The starting design is a 93-residue minibinder that lays its third helix and first strand against the strands and loops of a bacterial PilZ domain-containing protein. All structures and effects described here are computed, and none comes from a binding measurement.

Target: MERADREHMDDRRVHLRVPYGAWVEDETEGGLTFYLARNLSLGGILLQANVDPPAVGHKVRLRLVVENESRIMSVQGEVVRHSGMDGEFAVRFVNLDNARLSFLRELVQEAKAS

Starting design: SEEALKILEELKKIVEKKAKKGKKLSEEELEEILKIILLILKENEDNIRIKQAAYDVFGEIQKLNGIKIKYDEENSKLIVTGGNGYEKIISAQ

The binder's Gln52, Tyr55 and Asp56 meet target Trp23, while its Tyr55, Phe58, Gln62 and Ile69 surround target Phe34. On the strand, binder Tyr71 pairs backbone to backbone with target Leu32. Edits are always made to the template, the best binder so far.

## Design 1

With p.Lys51Asn + p.Gly59Leu + p.Ile67Val + p.Tyr71Gly, the design is predicted to bind far more weakly. No reliable pose emerges, so causes can only be inferred. The template's Gly59 hydrogen-bonds through its backbone to target Asn50, where leucine may not fit, and neutral Asn51 cannot keep the salt bridge to target Glu25.

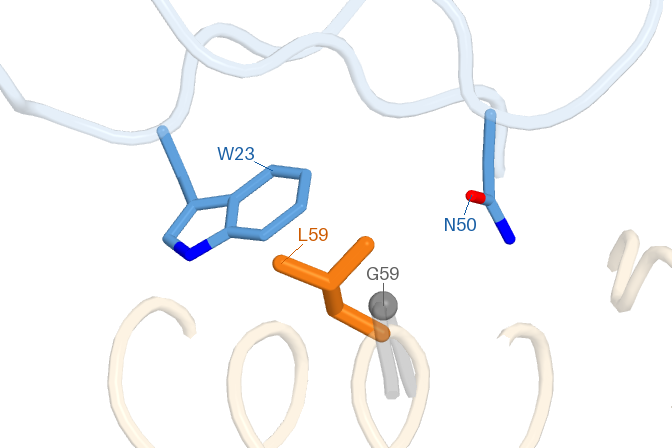
The p.Gly59Leu site, with the old residue gray, the new one orange, and target Trp23 and Asn50 blue. Dashes in these pictures mark polar contacts in a single prediction; the text counts only contacts that most of the models share.

## Design 2

The combination p.Gly66Val + p.Ile69Val + p.Glu73Phe is predicted to be harmless, scoring about level with the template, and is not kept. Binder Val69 still touches target Phe34, and binder Phe73 rests on target Leu32. Salt bridges to target Arg63 and Glu29 disappear, suggesting that they are dispensable or offset by new packing elsewhere.

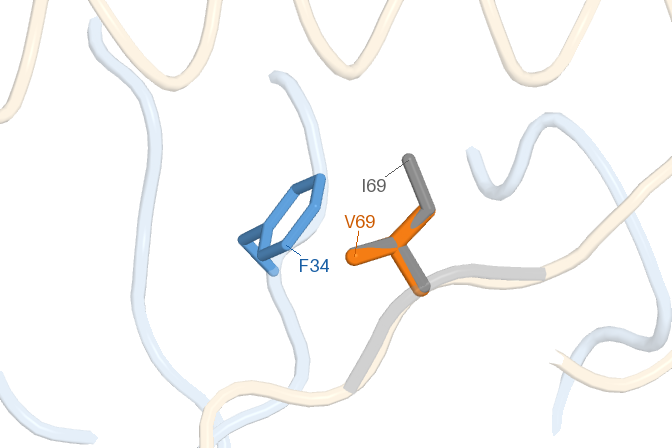
The edit p.Ile69Val beside target Phe34.

## Design 3

After p.Gln62Arg + p.Lys68Gln + p.Glu73Lys, the modelled interaction gets much weaker. Binder Arg62 gains a hydrogen bond to the backbone of target Phe34, but packing against target Leu32, Asn50 and Val51 fades. Reversing the charge at binder position 73 removes the salt bridge to target Arg63 and may add repulsion.

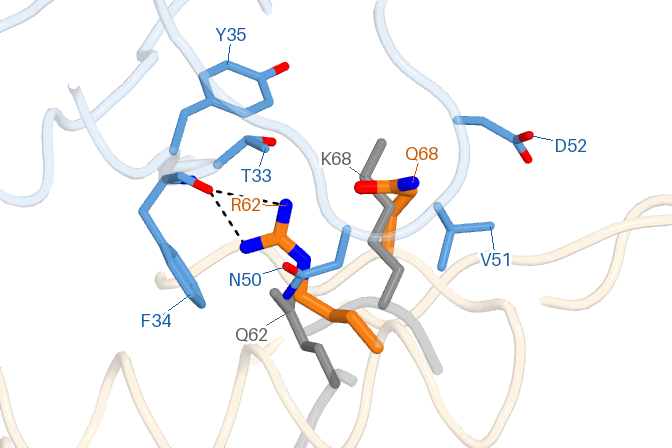
The edits p.Gln62Arg + p.Lys68Gln near target Phe34, Asn50 and Val51.

## Design 4

The design carrying p.Ile48Phe + p.Lys68Met + p.Ile69Val scores far below the template and cannot be placed with confidence. Binder Ile48 normally nestles against target Val65, Ser70 and Ile72, where a rigid ring may be too bulky. The valine, tolerated in design 2, is a less likely cause.

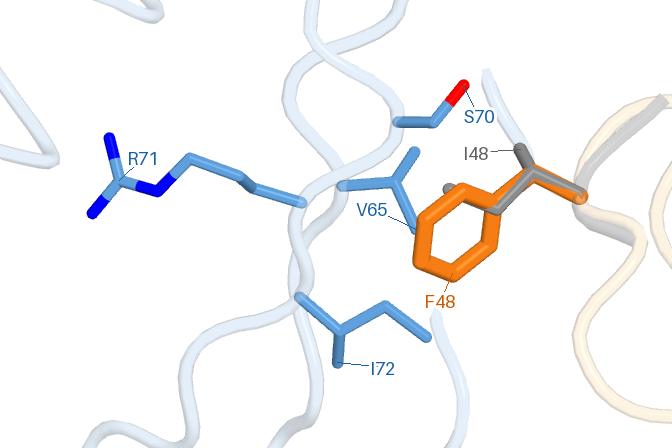
The edit p.Ile48Phe overlaid on the template's pose, with target Val65, Ser70 and Ile72.

## Design 5

Together, p.Gln52Asp + p.Tyr55Ser + p.Lys68Glu are predicted to be very harmful. The pose is uncertain, but serine is probably too small to span target Trp23, Glu25 and Phe34 as the binder's tyrosine does.

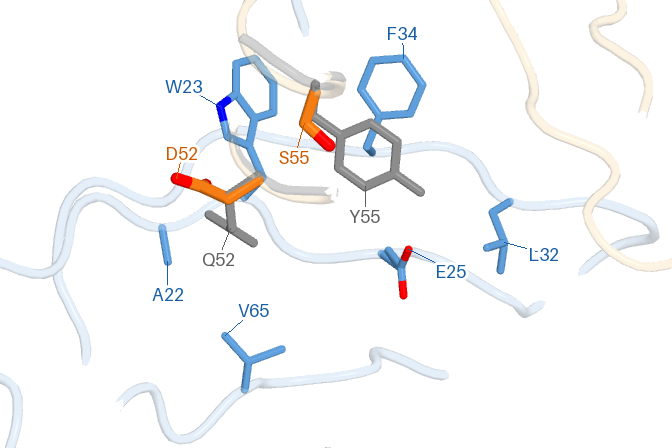
The edits p.Gln52Asp + p.Tyr55Ser on the template's pose, with target Trp23, Glu25 and Phe34.

## Design 6

The edits p.Ile67Ala + p.Ile69Ala + p.Lys70Arg make the modelled interaction far weaker, leaving no dependable pose. Arginine preserves the charge at binder position 70, whereas alanine at 69 would remove much of the hydrophobic surface offered to target Phe34.

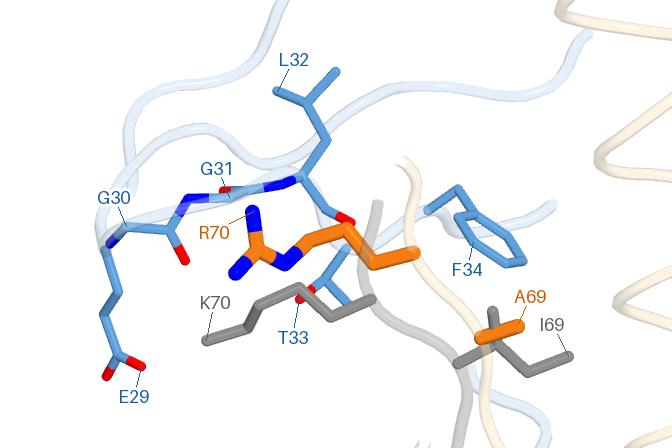
The edits p.Ile69Ala + p.Lys70Arg on the template's pose, with target Glu29, Gly30 and Phe34.

## Design 7

With p.Gln62His + p.Lys68Phe + p.Tyr71Ile + p.Asp72Ser, the binder scores far below the template, and its placement is unresolved. Three edits fall in the strand that pairs with target Leu32, so they may disturb that pairing.

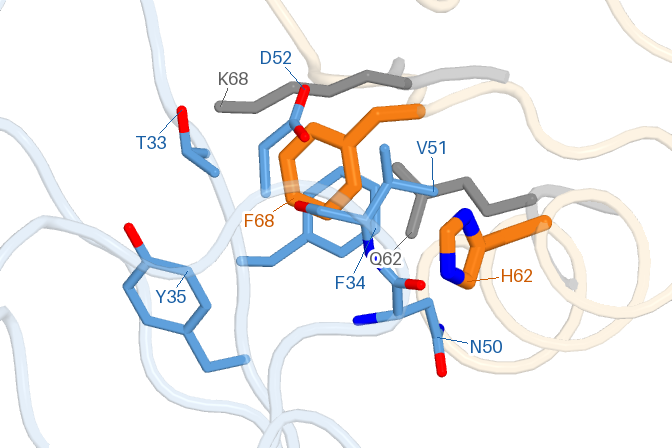
The edits p.Gln62His + p.Lys68Phe on the template's pose, with target Phe34 and Val51.

## Design 8

A binder bearing p.Tyr55Arg + p.Asp56Asn + p.Lys70Asp is predicted to bind much more weakly and finds no convincing pose. The template's Lys70 pairs with target Glu29, which aspartate could repel. The binder also gives up an aromatic ring between target Trp23 and Phe34.

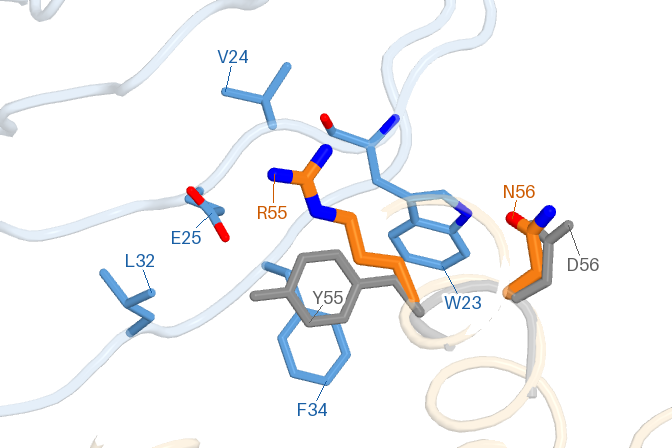
The edits p.Tyr55Arg + p.Asp56Asn on the template's pose, with target Trp23, Glu25 and Phe34.

## Design 9

The set p.Tyr55Phe + p.Gln62Phe + p.Lys70Arg is predicted to be strongly harmful. Binder Phe55 lacks the hydroxyl that bonds to target Glu25, and a ring at position 62 could crowd target Phe34. Without a trustworthy pose, both explanations remain tentative.

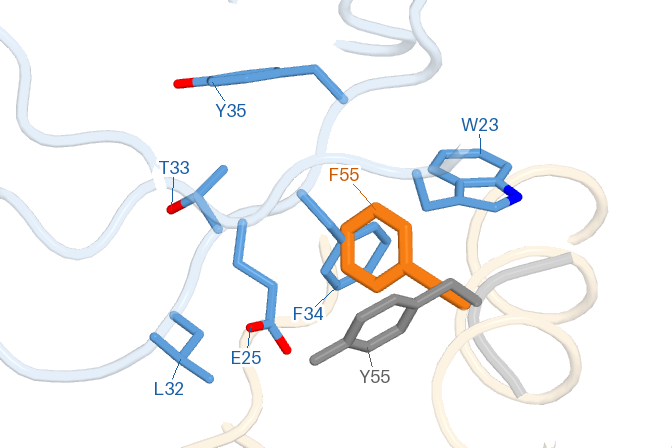
The edit p.Tyr55Phe on the template's pose, with target Trp23, Glu25 and Phe34.

## Design 10

Under p.Gln52Met + p.Tyr55Asp + p.Tyr71Trp, the modelled interaction gets far weaker, with no clear docking arrangement. Binder Asp55 would bring a negative charge next to target Glu25 and two aromatic rings, probably a poor setting for a carboxylate.

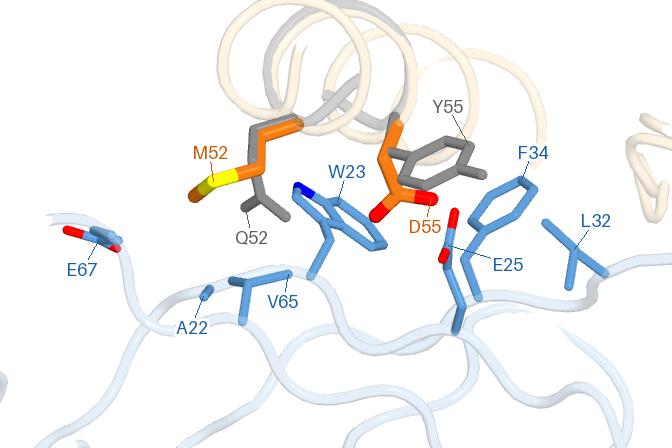
The edits p.Gln52Met + p.Tyr55Asp on the template's pose, with target Trp23, Glu25 and Phe34.

## Design 11

With p.Asp56Ser + p.Gln62Glu + p.Glu73Pro, the design is predicted to bind more tightly and becomes the template. Binder Glu62 stays against target Phe34 and adds packing and a hydrogen bond with target Asn50. The binder's Ser56 now rests on target Trp23 in place of a hydrogen bond, and its Pro73 retains contact with target Leu32 without the salt bridge to Arg63. Binder Lys68 also gains a hydrogen bond to the backbone of target Val51. A closer hold on this loop may explain the gain, though no edit is tested alone.

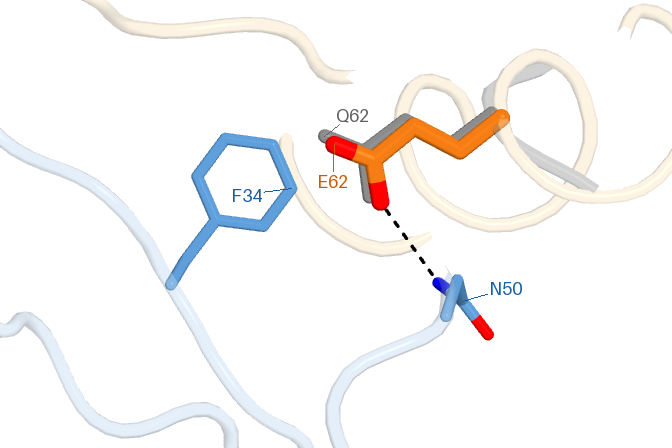
The edit p.Gln62Glu beside target Phe34 and Asn50.

## Design 12

Adding p.Lys51Arg + p.Tyr55Leu + p.Gly66Lys + p.Val80Ala gives a design that scores above the new template and replaces it. Binder Arg51 keeps the salt bridge to target Glu25 and also lies against that residue, though it remains near the like-charged target Arg63. Binder Leu55 covers target Trp23, Glu25 and Phe34, suggesting that tyrosine's hydrogen bond is dispensable here. The binder's Lys66 only grazes target Val51 and its Ala80 makes no lasting contact, so contacts reveal no role for either.

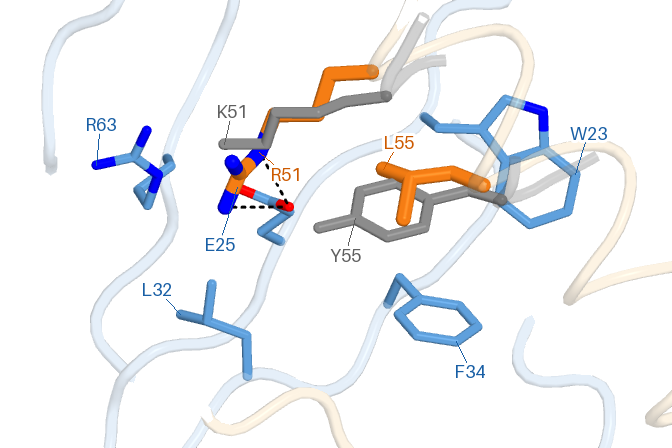
The edits p.Lys51Arg + p.Tyr55Leu near target Trp23, Glu25, Phe34 and Arg63.

## Design 13

The edits p.Phe58Trp + p.Glu62Asp + p.Tyr71Phe + p.Pro73Ala are predicted to be very harmful, and the pose becomes unreliable. The shorter binder Asp62 may fail to reach target Asn50, while the larger Trp58 may crowd target Phe34.

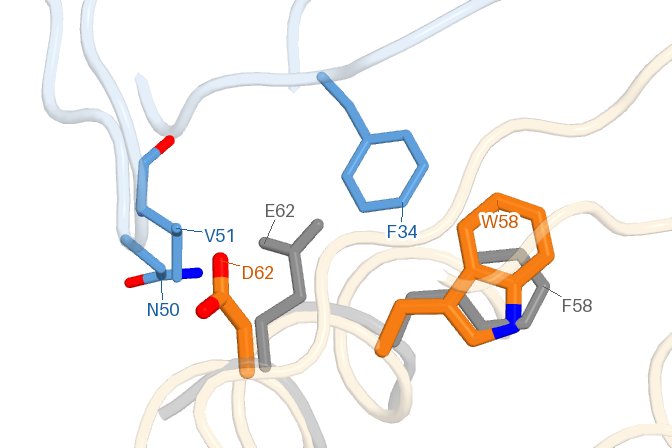
The edits p.Phe58Trp + p.Glu62Asp on the template's pose, with target Phe34, Asn50 and Val51.

## Design 14

With p.Ser56Val + p.Ile67Gln + p.Tyr71Leu, the design scores below the template. Binder Leu71 keeps the backbone pairing with target Leu32 and even reaches target Phe34. Binder Lys70 loses its hydrogen bond to the backbone of target Gly30, which may contribute, but the contacts otherwise explain little.

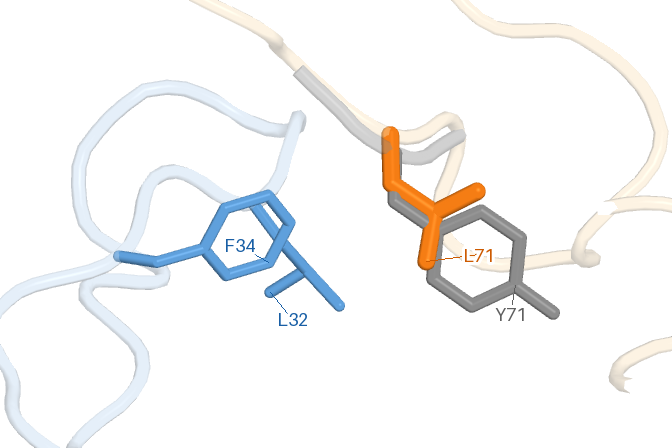
The edit p.Tyr71Leu beside target Leu32 and Phe34.

## Design 15

Combining p.Ser56Glu + p.Phe58Gly + p.Gly59Pro + p.Ile69Val makes the modelled interaction much weaker, with no credible pose. Adjacent glycine and proline probably destabilize the binder's third helix, and a ring that touched target Phe34 is gone.

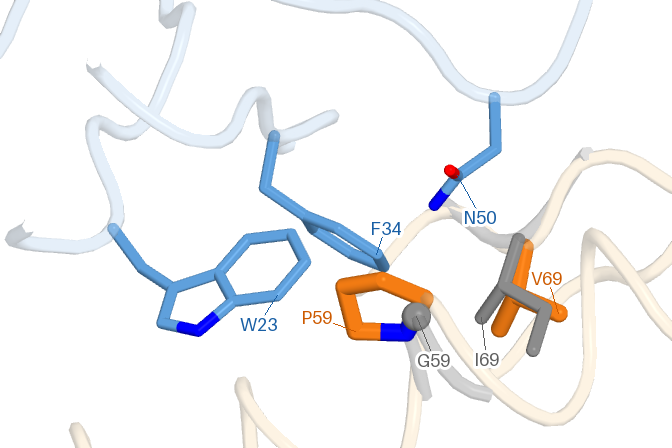
The edits p.Gly59Pro + p.Ile69Val on the template's pose, with target Trp23, Phe34 and Asn50.

## Design 16

The design with p.Leu55Gln + p.Phe58Trp + p.Gly59Gln + p.Lys70Tyr is predicted to bind far more weakly. Its placement is uncertain, but larger residues at binder positions 58 and 59 may push the helix away. Tyrosine may also forfeit lysine's bond to target Gly30.

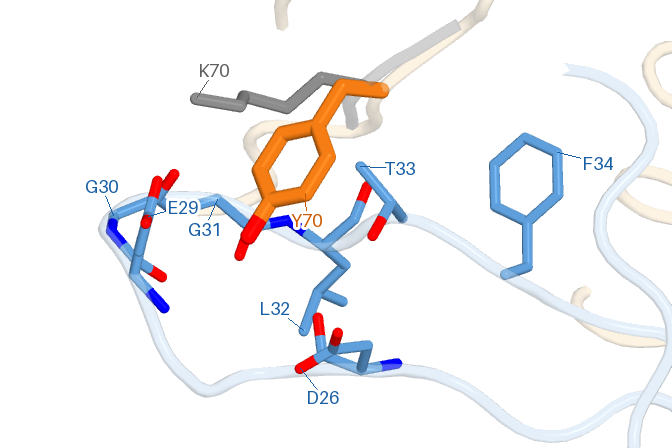
The edit p.Lys70Tyr on the template's pose, with target Gly30, Gly31 and Thr33.

## Design 17

After p.Arg51His + p.Leu55Thr + p.Phe58His, the binder scores far below the template. Its His51 loses the salt bridge to target Glu25, and its Gln52 and Ser56 let go of target Trp23. A new hydrogen bond from binder Thr55 to target Glu25 apparently cannot compensate.

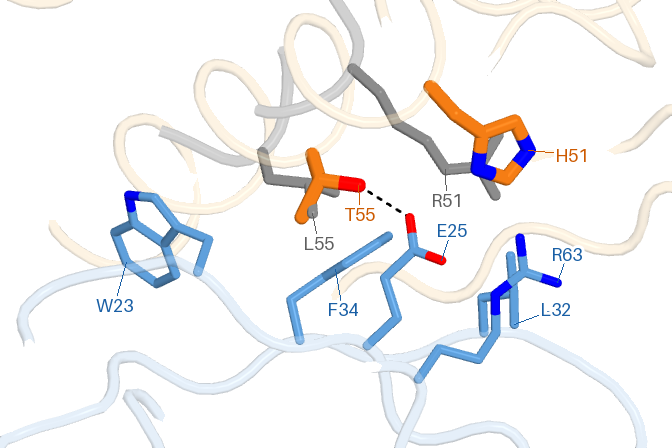
The edits p.Arg51His + p.Leu55Thr near target Trp23, Glu25 and Phe34.

## What the predictions favor

Design 12 is the best overall, with a confidently predicted interface. It carries p.Lys51Arg + p.Tyr55Leu + p.Asp56Ser + p.Gln62Glu + p.Gly66Lys + p.Glu73Pro + p.Val80Ala and is predicted to bind more tightly than the start.

Final design: SEEALKILEELKKIVEKKAKKGKKLSEEELEEILKIILLILKENEDNIRIRQAALSVFGEIEKLNKIKIKYDPENSKLIATGGNGYEKIISAQ

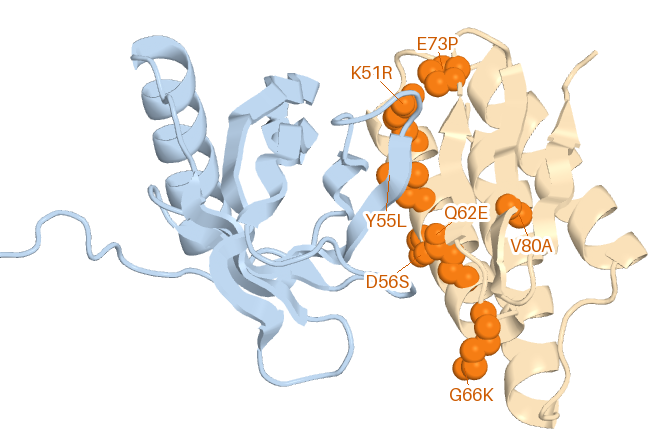
The final complex, with the target pale blue, the binder pale orange, and side chains that differ from the start as orange spheres.

The predictions favor hydrophobic cover for target Trp23 and Phe34, supplied by binder Leu55, Phe58 and Ile69, with binder Ile48 on the patch around target Val65. Polar partners border this core: binder Arg51 for target Glu25, Gln52 for the backbone of target Trp23, and Glu62 for target Asn50. Along the strand, binder Lys68, Lys70 and Tyr71 hydrogen-bond to the target's backbone.

Because edits always come in groups, the cautions are inferences. The predictions disfavor designs with small or strongly polar residues at binder position 55, bulkier rings at 48 or 58, or replacements for Gly59. They also favor keeping a positive charge at 51 and preserving the strand's hold on target Gly30 and Leu32.